# Reshaping an antibody interface with a TonB domain

The target is a TonB C-terminal domain-containing protein from Flavobacterium: MQNFLFLAIALFAFQMVSAQESTNVQDETIYYTADLEVRPEFYGGMAIFIKFIGTNYQVPDVKNLNGKVLVTFVVEKDGSLTNFKVRKDLGYGTGDEAIRVLKLSPKWKPGVLNGKNVRCAYSLPINVMGKL

The starting antibody Fv, numbered sequentially along each chain, is: VH: QVQLQQSDAELVKPGASVKISCKASGYTFTDHIIHWAKQKPEQGLEWIGYIFPDNSKTKYNEKFKGKATLTADKSSSTAYMQLNSLTSEDSAVYFCKRGSGDHWGQGTTLTVSS VL: DIQMTQSPASLSVSVGETVTITCRASENIGFDLAWYQQKQGKSPQLLVYAAEVLQDGVPSRFSGSGSGTQYSLKINSLQSEDFGSYYCQHRDFGLYTFGGGTRLEIK

This is the structural model for those sequences.
């Protein structure tokens, strides 16, 4: 009984953001951006979004900090950002700061598939450079 | 849960046509595109094209225009690829794939031999 | 059309070694770059998408990197189950191009 239960739990635990896109009964599918007719984007374009990040992102006061923070999230049908996950972190709160800044974002233009707004997974690399 | 079941291996003569099927289950068939890919022995993967089953919209790799025809049957949740005017260069394993995730058919081996 | 040049074409290595496979695009591909593993007689399996995001269930010894025209897949501390073929793919709605592949063989 316990071994069977462990197998069932392992199957459910495998349903993370990317794996859950295909198993939702209630139209909760999360698409890869590669499948979309129109990719989600910040209103005004991604160059404007990069400036938004730069304006709001507080780099910790750590010497020689240099690297990439990678965050994934869902762009919802209404353009809101949800389900944030830090995929790569530099420590010192750099991942949490990325999420804080992303939560300040206004709604994005949602992804479009077959003429409809859809939920999609998005990955965002943020280059972080602290003071020397 | 998500499964793509392809039709059995085919042995055919040059000049013939073949229709390979890809039956989908475990999801809403009309919500995802179906890609097709070719893999020759000792060679890599080639993207053939896709179909969106909801409206039958297709896109083809230019190399396969005129060779491959992609269709879908919503009522049976089945995508099809027809290959025409077969030559030995068409001998390969053919895969269907749902969207950009990790859901592949098992592959269908096509052998074109005189 | 975008062309994906993958190198090396084949590589003989021992268990425990670190391997890097590269994939070069003929032009800047600001789109999703994927890596697949394929074992003999099996369907390919997705390892990495969006250049750097590990697919769920993929061991952390795999990592993807790169942007623009240059991309890499790295395998640290190679395990016996890692031998097989590896493919990169540029992915965009309407453009889906595989690299030529890398056969990873046991030395």
């Amino acid at each position: 009984m316990q071994n069977f239960l462990f197998l069932a739990i392992a199957l459910f635990a495998f349903q993370m953001v990317s794996a859950q896109e295909s198993t939702n009964v209630q139209d909760e599918t999360i698409y890869y951006t590669a499948d979309l007719e129109v990719r989600p984007e910040f209103y005004g374009g991604m160059a404007i979004f990069i400036k938004f990040i730069g304006t709001n992102y507080q780099v910790p006061d750590v010497k020689n900090l240099n690297g990439k923070v990678l965050v994934t999230f869902v762009v919802e049908k209404d353009g809101s950002l949800t389900n944030f996950k830090v995929r790569k972190d530099l420590g010192y709160g750099t991942g949490d700061e990325a999420i804080r800044v992303l939560k300040l974002s206004p709604k994005w233009k949602p992804g479009v598939l077959n003429g409809k707004n859809v939920r999609c997974a998005y990955s965002l690399p943020i280059n972080v450079m602290g003071k020397l | 849960q998500v499964q793509l079941q392809q039709s059995d291996a085919e042995l055919v003569k040059p000049g013939a046509s073949v229709k390979i099927s890809c039956k989908a289950s475990g999801y809403t068939f009309t919500d995802h595109i179906i890609h097709w890919a070719k893999q020759k022995p000792e060679q890599g993967l080639e993207w053939i094209g896709y179909i969106f089953p909801d409206n039958s919209k297709t896109k083809y790799n230019e190399k396969f225009k005129g060779k491959a025809t992609l269709t879908a049957d919503k009522s049976s949740s089945t995508a099809y690829m027809q290959l025409n005017s077969l030559t030995s260069e068409d001998s390969a394993v053919y895969f269907c794939k749902r969207g950009s995730g990790d859901h592949w058919g098992q592959g269908t081996t096509l052998t074109v031999s005189s | 059309d975008i062309q994906m040049t993958q190198s090396p074409a084949s590589l003989s290595v021992s268990v425990g070694e670190t391997v890097t496979i590269t994939c070069r695009a003929s032009e800047n591909i600001g789109f999703d770059l994927a890596w697949y593993q394929q074992k003999q007689g099996k369907s390919p399996q997705l390892l990495v998408y969006a250049a750097e995001v590990l697919q769920d269930g993929v061991p952390s010894r795999f990592s993807g990197s790169g942007s623009g025209t240059q991309y890499s897949l790295k395998i640290n501390s190679l395990q016996s189950e890692d031998f097989g073929s590896y493919y990169c793919q540029h992915r965009d709605f309407g453009l889906y191009t595989f690299g030529g592949g890398t056969r990873l063989e046991i030395k």

All structures and binding changes here come from computer prediction, not measurement.

## The light-chain CDR3 and surrounding loops

What happens with heavy-chain I33Y/D54N and light-chain Y49F/F93S? The combination is predicted to be very harmful, and the variant cannot be reliably placed on the target. In the starting design, our first template, light-chain Phe93 rests against target Asp35, Leu36 and Glu37. Serine would cover much less of that surface, although any of the changes could be responsible.

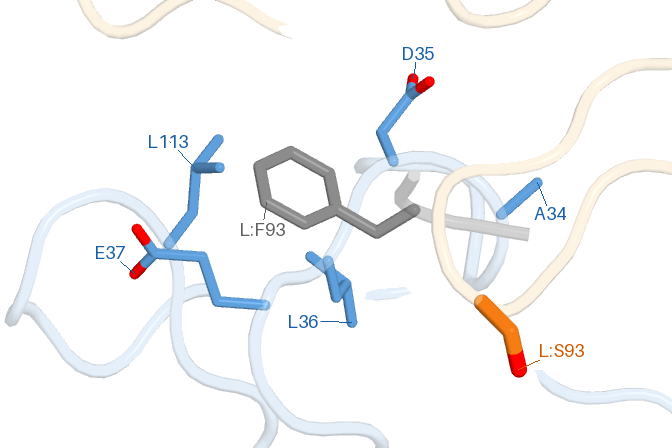
Light-chain F93S on the template's pose near target Asp35, Leu36 and Glu37, with the old side chain gray, the new one orange and target residues blue. Dashes in these pictures mark polar contacts in a single prediction; the discussion ignores those that don't recur across predictions.

How does heavy-chain F52W fare with light-chain E52Q/D92E/F93Y? This set is also predicted to be very harmful, yielding no dependable complex. The template pairs light-chain Glu52 with target Lys68 and light-chain Asp92 with target Arg39. Neutralizing one acid and lengthening the other may disturb these salt bridges, or the enlarged aromatics may fit poorly.

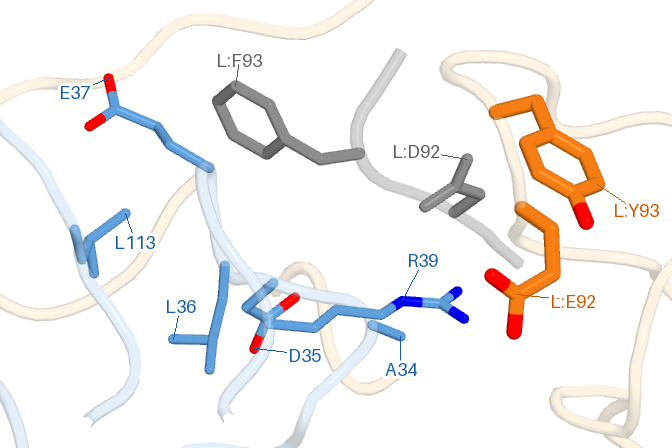
Light-chain D92E/F93Y on the template's pose, near target Glu37 and Arg39.

Does light-chain R91K, which keeps the positive charge, matter? It is predicted to be helpful, and the variant becomes the template. Arginine leans on target Ala34, whereas lysine forms a salt bridge with target Asp35, perhaps because its compact tip fits better there. Nearby contacts shift too: light-chain Asp32 pairs with target Arg39, while heavy-chain Ser100 gives up hydrogen bonding to target Asp35.

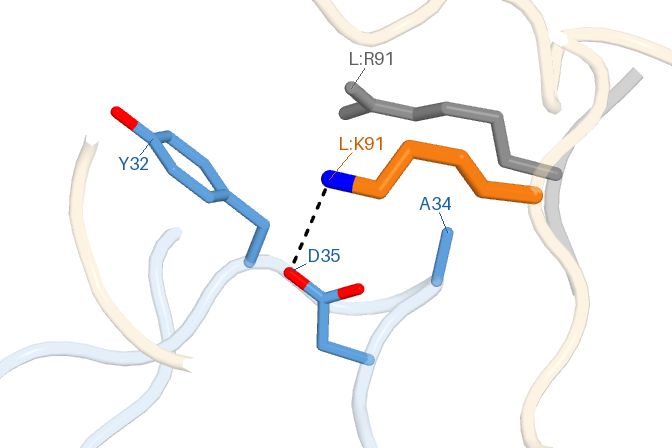
Light-chain R91K beside target Tyr32, Ala34 and Asp35.

What about a ring at the same position, light-chain K91Y? The change is predicted to be harmful. Tyrosine contacts target Ala34 but loses the salt bridge to Asp35, suggesting that a well-placed charge is worth more here than packing.

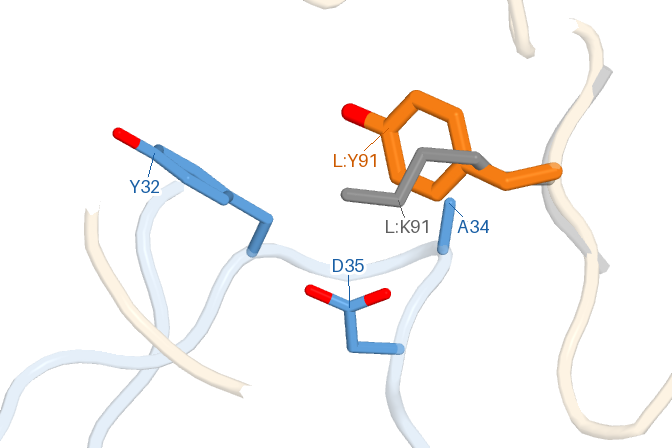
Light-chain K91Y beside target Tyr32, Ala34 and Asp35.

## The heavy-chain loops and the light-chain flank

What does heavy-chain H32Y do in CDR1? On this template it is predicted to be harmful. Both rings lie against target Thr29, but only histidine hydrogen-bonds to target Tyr31. That loss may outweigh the contacts gained elsewhere.

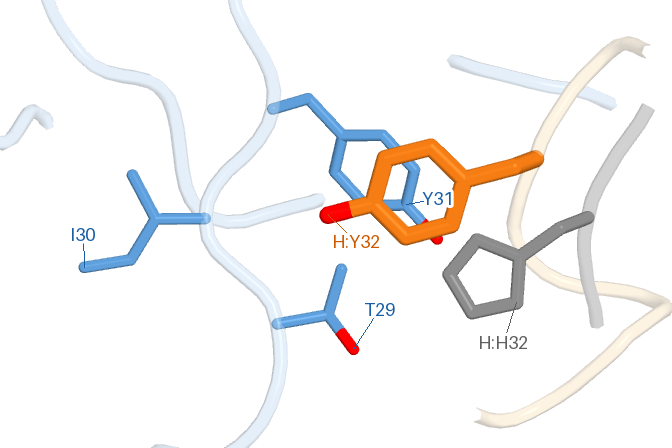
Heavy-chain H32Y near target Thr29, Ile30 and Tyr31.

How does the interface respond to light-chain V53R in CDR2? Arginine is predicted to be very harmful, leaving the binding arrangement uncertain. Valine sits against Thr72 and Arg87 on the target's strands. A long, positive side chain probably crowds that surface and repels the target's arginine.

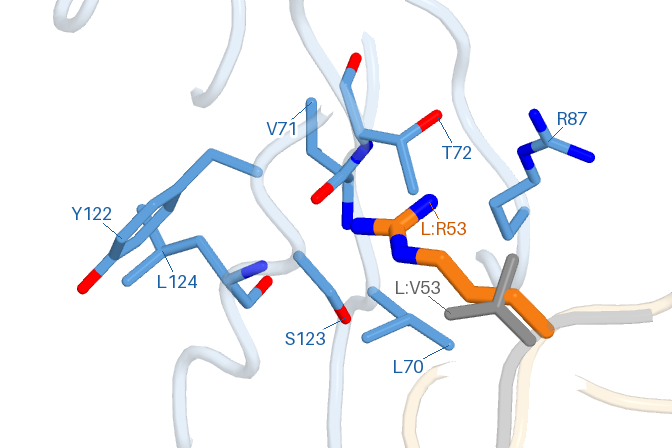
Light-chain V53R on the template's pose, near target Leu70, Thr72 and Arg87.

What follows from pairing heavy-chain D54Q with light-chain F31Y? Together they are predicted to be harmful. Glutamine still touches target Asn114 but lacks aspartate's hydrogen bond, while either light-chain ring meets target Pro125. The missing bond is a plausible cause, though the effects cannot be separated.

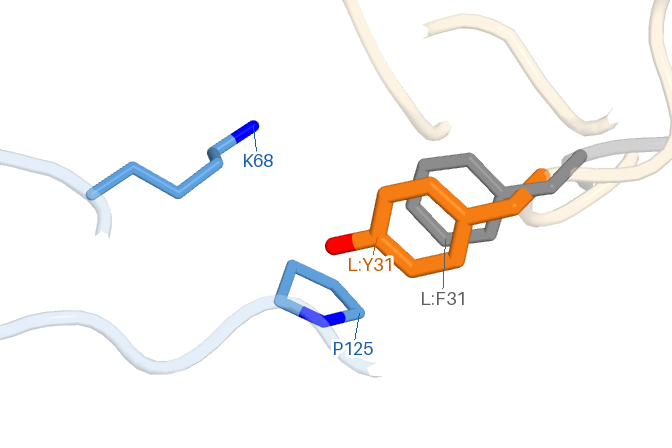
Light-chain F31Y near target Lys68 and Pro125.

What if heavy-chain H32E/K57E/G101L joins light-chain D32R? This variant's changes are predicted to be very harmful, and no trustworthy complex emerges. In the template, heavy-chain Lys57 pairs with target Glu37, and light-chain Asp32 with target Arg39. Reversing both binder charges would put like against like, which may explain much of the damage.

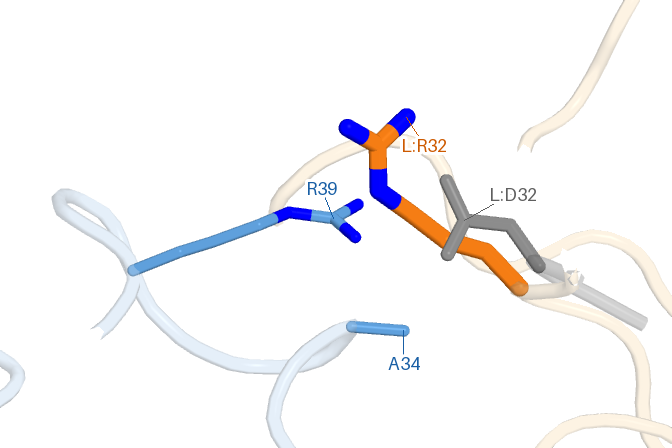
Light-chain D32R on the template's pose, beside target Ala34 and Arg39.

How does heavy-chain S100L suit CDR3? Leucine is predicted to be very harmful. Serine contacts target Tyr31, whereas leucine meets target Tyr32 and bonds to Asp35 through its own backbone. Meanwhile, light-chain Phe93 loses its backbone hydrogen bond with target Ala34, and light-chain Asp92 loses its salt bridge. The bulkier residue seems to shift the antibody at the light-chain CDR3's expense.

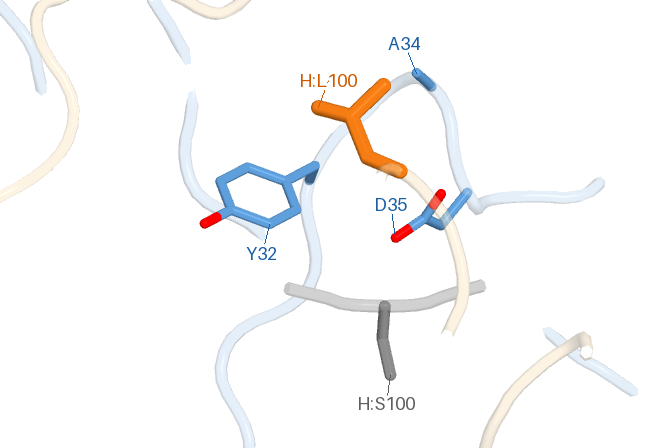
Heavy-chain S100L near target Tyr32, Ala34 and Asp35, with the template laid onto the variant's pose.

## The loops facing target Thr29 to Arg39

What comes of introducing two amides with light-chain F31N/D92Q? The pair is predicted to be helpful and enters the template. Position 31 gives up its packing against target Pro125 and only grazes Ser123, while position 92 loses its salt bridge to target Arg39. Light-chain Glu52 gains contact with target Leu70, but the contacts do not readily explain the improvement.

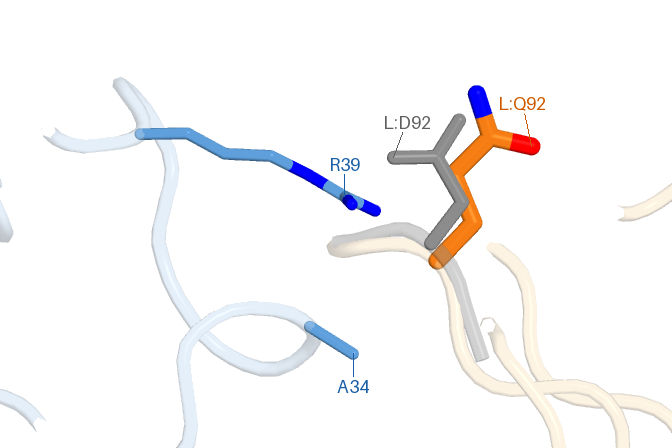
Light-chain D92Q beside target Ala34 and Arg39.

Does heavy-chain F29S make a difference? It is predicted to be harmless, with no clear gain, so the template stays as it is. Neither side chain at this CDR1 position keeps a consistent contact with the target.

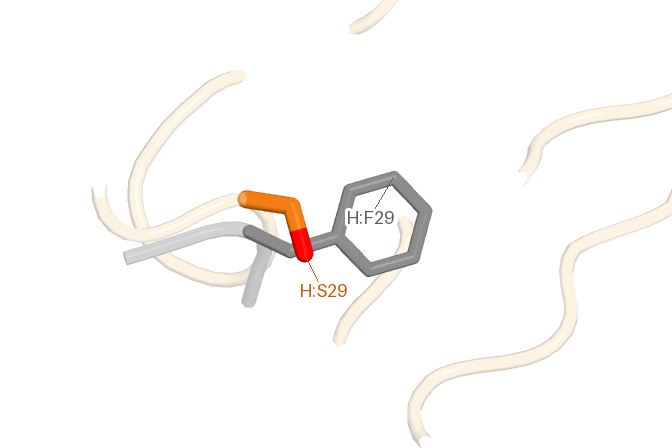
Heavy-chain F29S, with no target residue close enough to draw.

And what of the broader heavy-chain set F29S/H32Y/G99I/S100D? It is predicted to be helpful, and all four changes are carried forward. Where glycine merely brushes target Asp35, heavy-chain Ile99 nestles against target Tyr31, Asp35 and Leu113, plausibly filling a gap. Heavy-chain Tyr32 and Asp100 both contact target Thr29 and Tyr31, and the new tyrosine hydrogen-bonds to Thr29. Heavy-chain Ser29 still makes no lasting contact. Since H32Y alone is predicted to be harmful on an earlier template, its neighbours may alter or offset its effect, and no single change can take the credit.

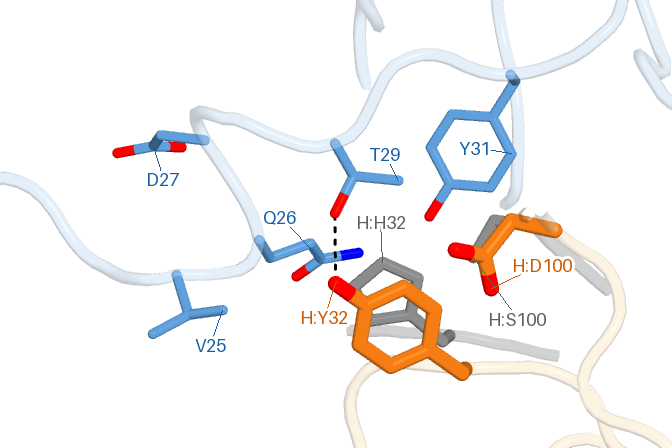
Heavy-chain H32Y/S100D near target Asp27, Thr29 and Tyr31.

Where does heavy-chain Y32D lead when combined with light-chain Y96W? These changes are predicted to be harmful. The short aspartate loses tyrosine's hold on target Thr29 and Tyr31. Tryptophan, lacking the hydroxyl of light-chain Tyr96, makes no hydrogen bond to target Asp35. Either loss could matter.

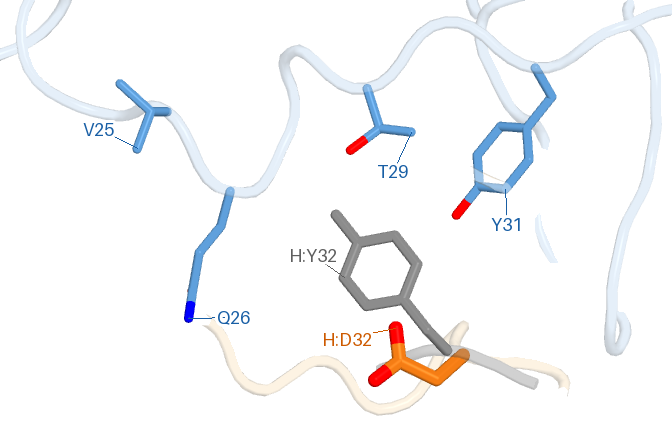
Heavy-chain Y32D near target Gln26, Thr29 and Tyr31.

What is the effect of light-chain D32G/F93Y? The pair is predicted to be very harmful. Tyrosine keeps phenylalanine's contacts and adds a hydrogen bond to target Glu37. Glycine, however, loses the salt bridge to target Arg39 and most contact with Ala34, making it the likelier cause, though it is not tested alone.

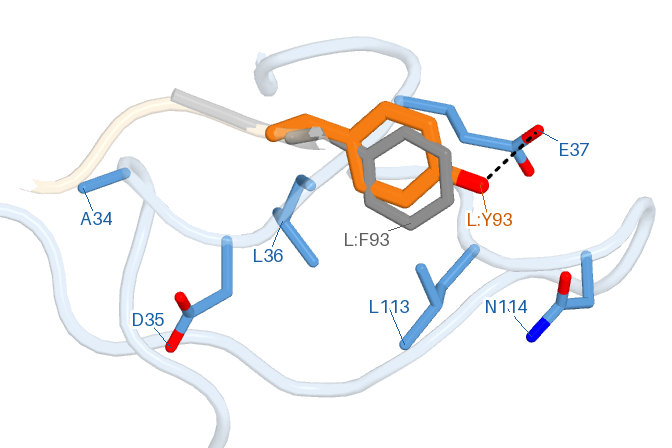
Light-chain F93Y near target Asp35, Leu36, Glu37 and Leu113.

## The whole interface

The best design carries heavy-chain F29S/H32Y/G99I/S100D and light-chain F31N/R91K/D92Q, and its confidently modelled interface is predicted to be far better than the starting one: VH: QVQLQQSDAELVKPGASVKISCKASGYTSTDYIIHWAKQKPEQGLEWIGYIFPDNSKTKYNEKFKGKATLTADKSSSTAYMQLNSLTSEDSAVYFCKRIDGDHWGQGTTLTVSS VL: DIQMTQSPASLSVSVGETVTITCRASENIGNDLAWYQQKQGKSPQLLVYAAEVLQDGVPSRFSGSGSGTQYSLKINSLQSEDFGSYYCQHKQFGLYTFGGGTRLEIK

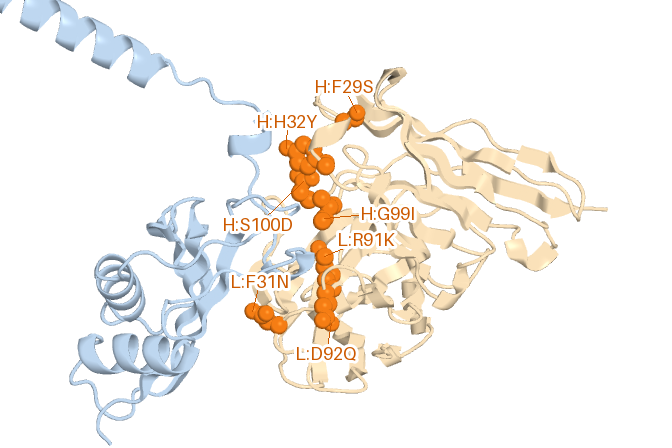
The final complex, with the target pale blue, the binder pale orange and side chains that differ from the start as orange spheres.

The predictions favor a binder that surrounds the target's Thr29 to Arg39 stretch with matching charges. Target Asp35 takes a lysine at light-chain 91 and a hydrogen-bonding tyrosine at light-chain 96. Target Glu37 pairs with heavy-chain Lys57, and target Arg39 with light-chain Asp32, while an acid at light-chain 92 appears dispensable.

For packing, they favor an aromatic light-chain Phe93 across target Asp35 to Glu37, and heavy-chain Tyr32, Ile99 and Asp100 together around target Tyr31. Light-chain Tyr49 and Gln55 hold target Tyr32. On the target's strands, light-chain Glu52 balances Lys68, and a compact light-chain Val53 fits against Thr72 and Arg87.

The predictions disfavor arginine at light-chain 53, tyrosine at light-chain 91, leucine at heavy-chain 100, and combinations that remove or reverse the charge of light-chain Asp32.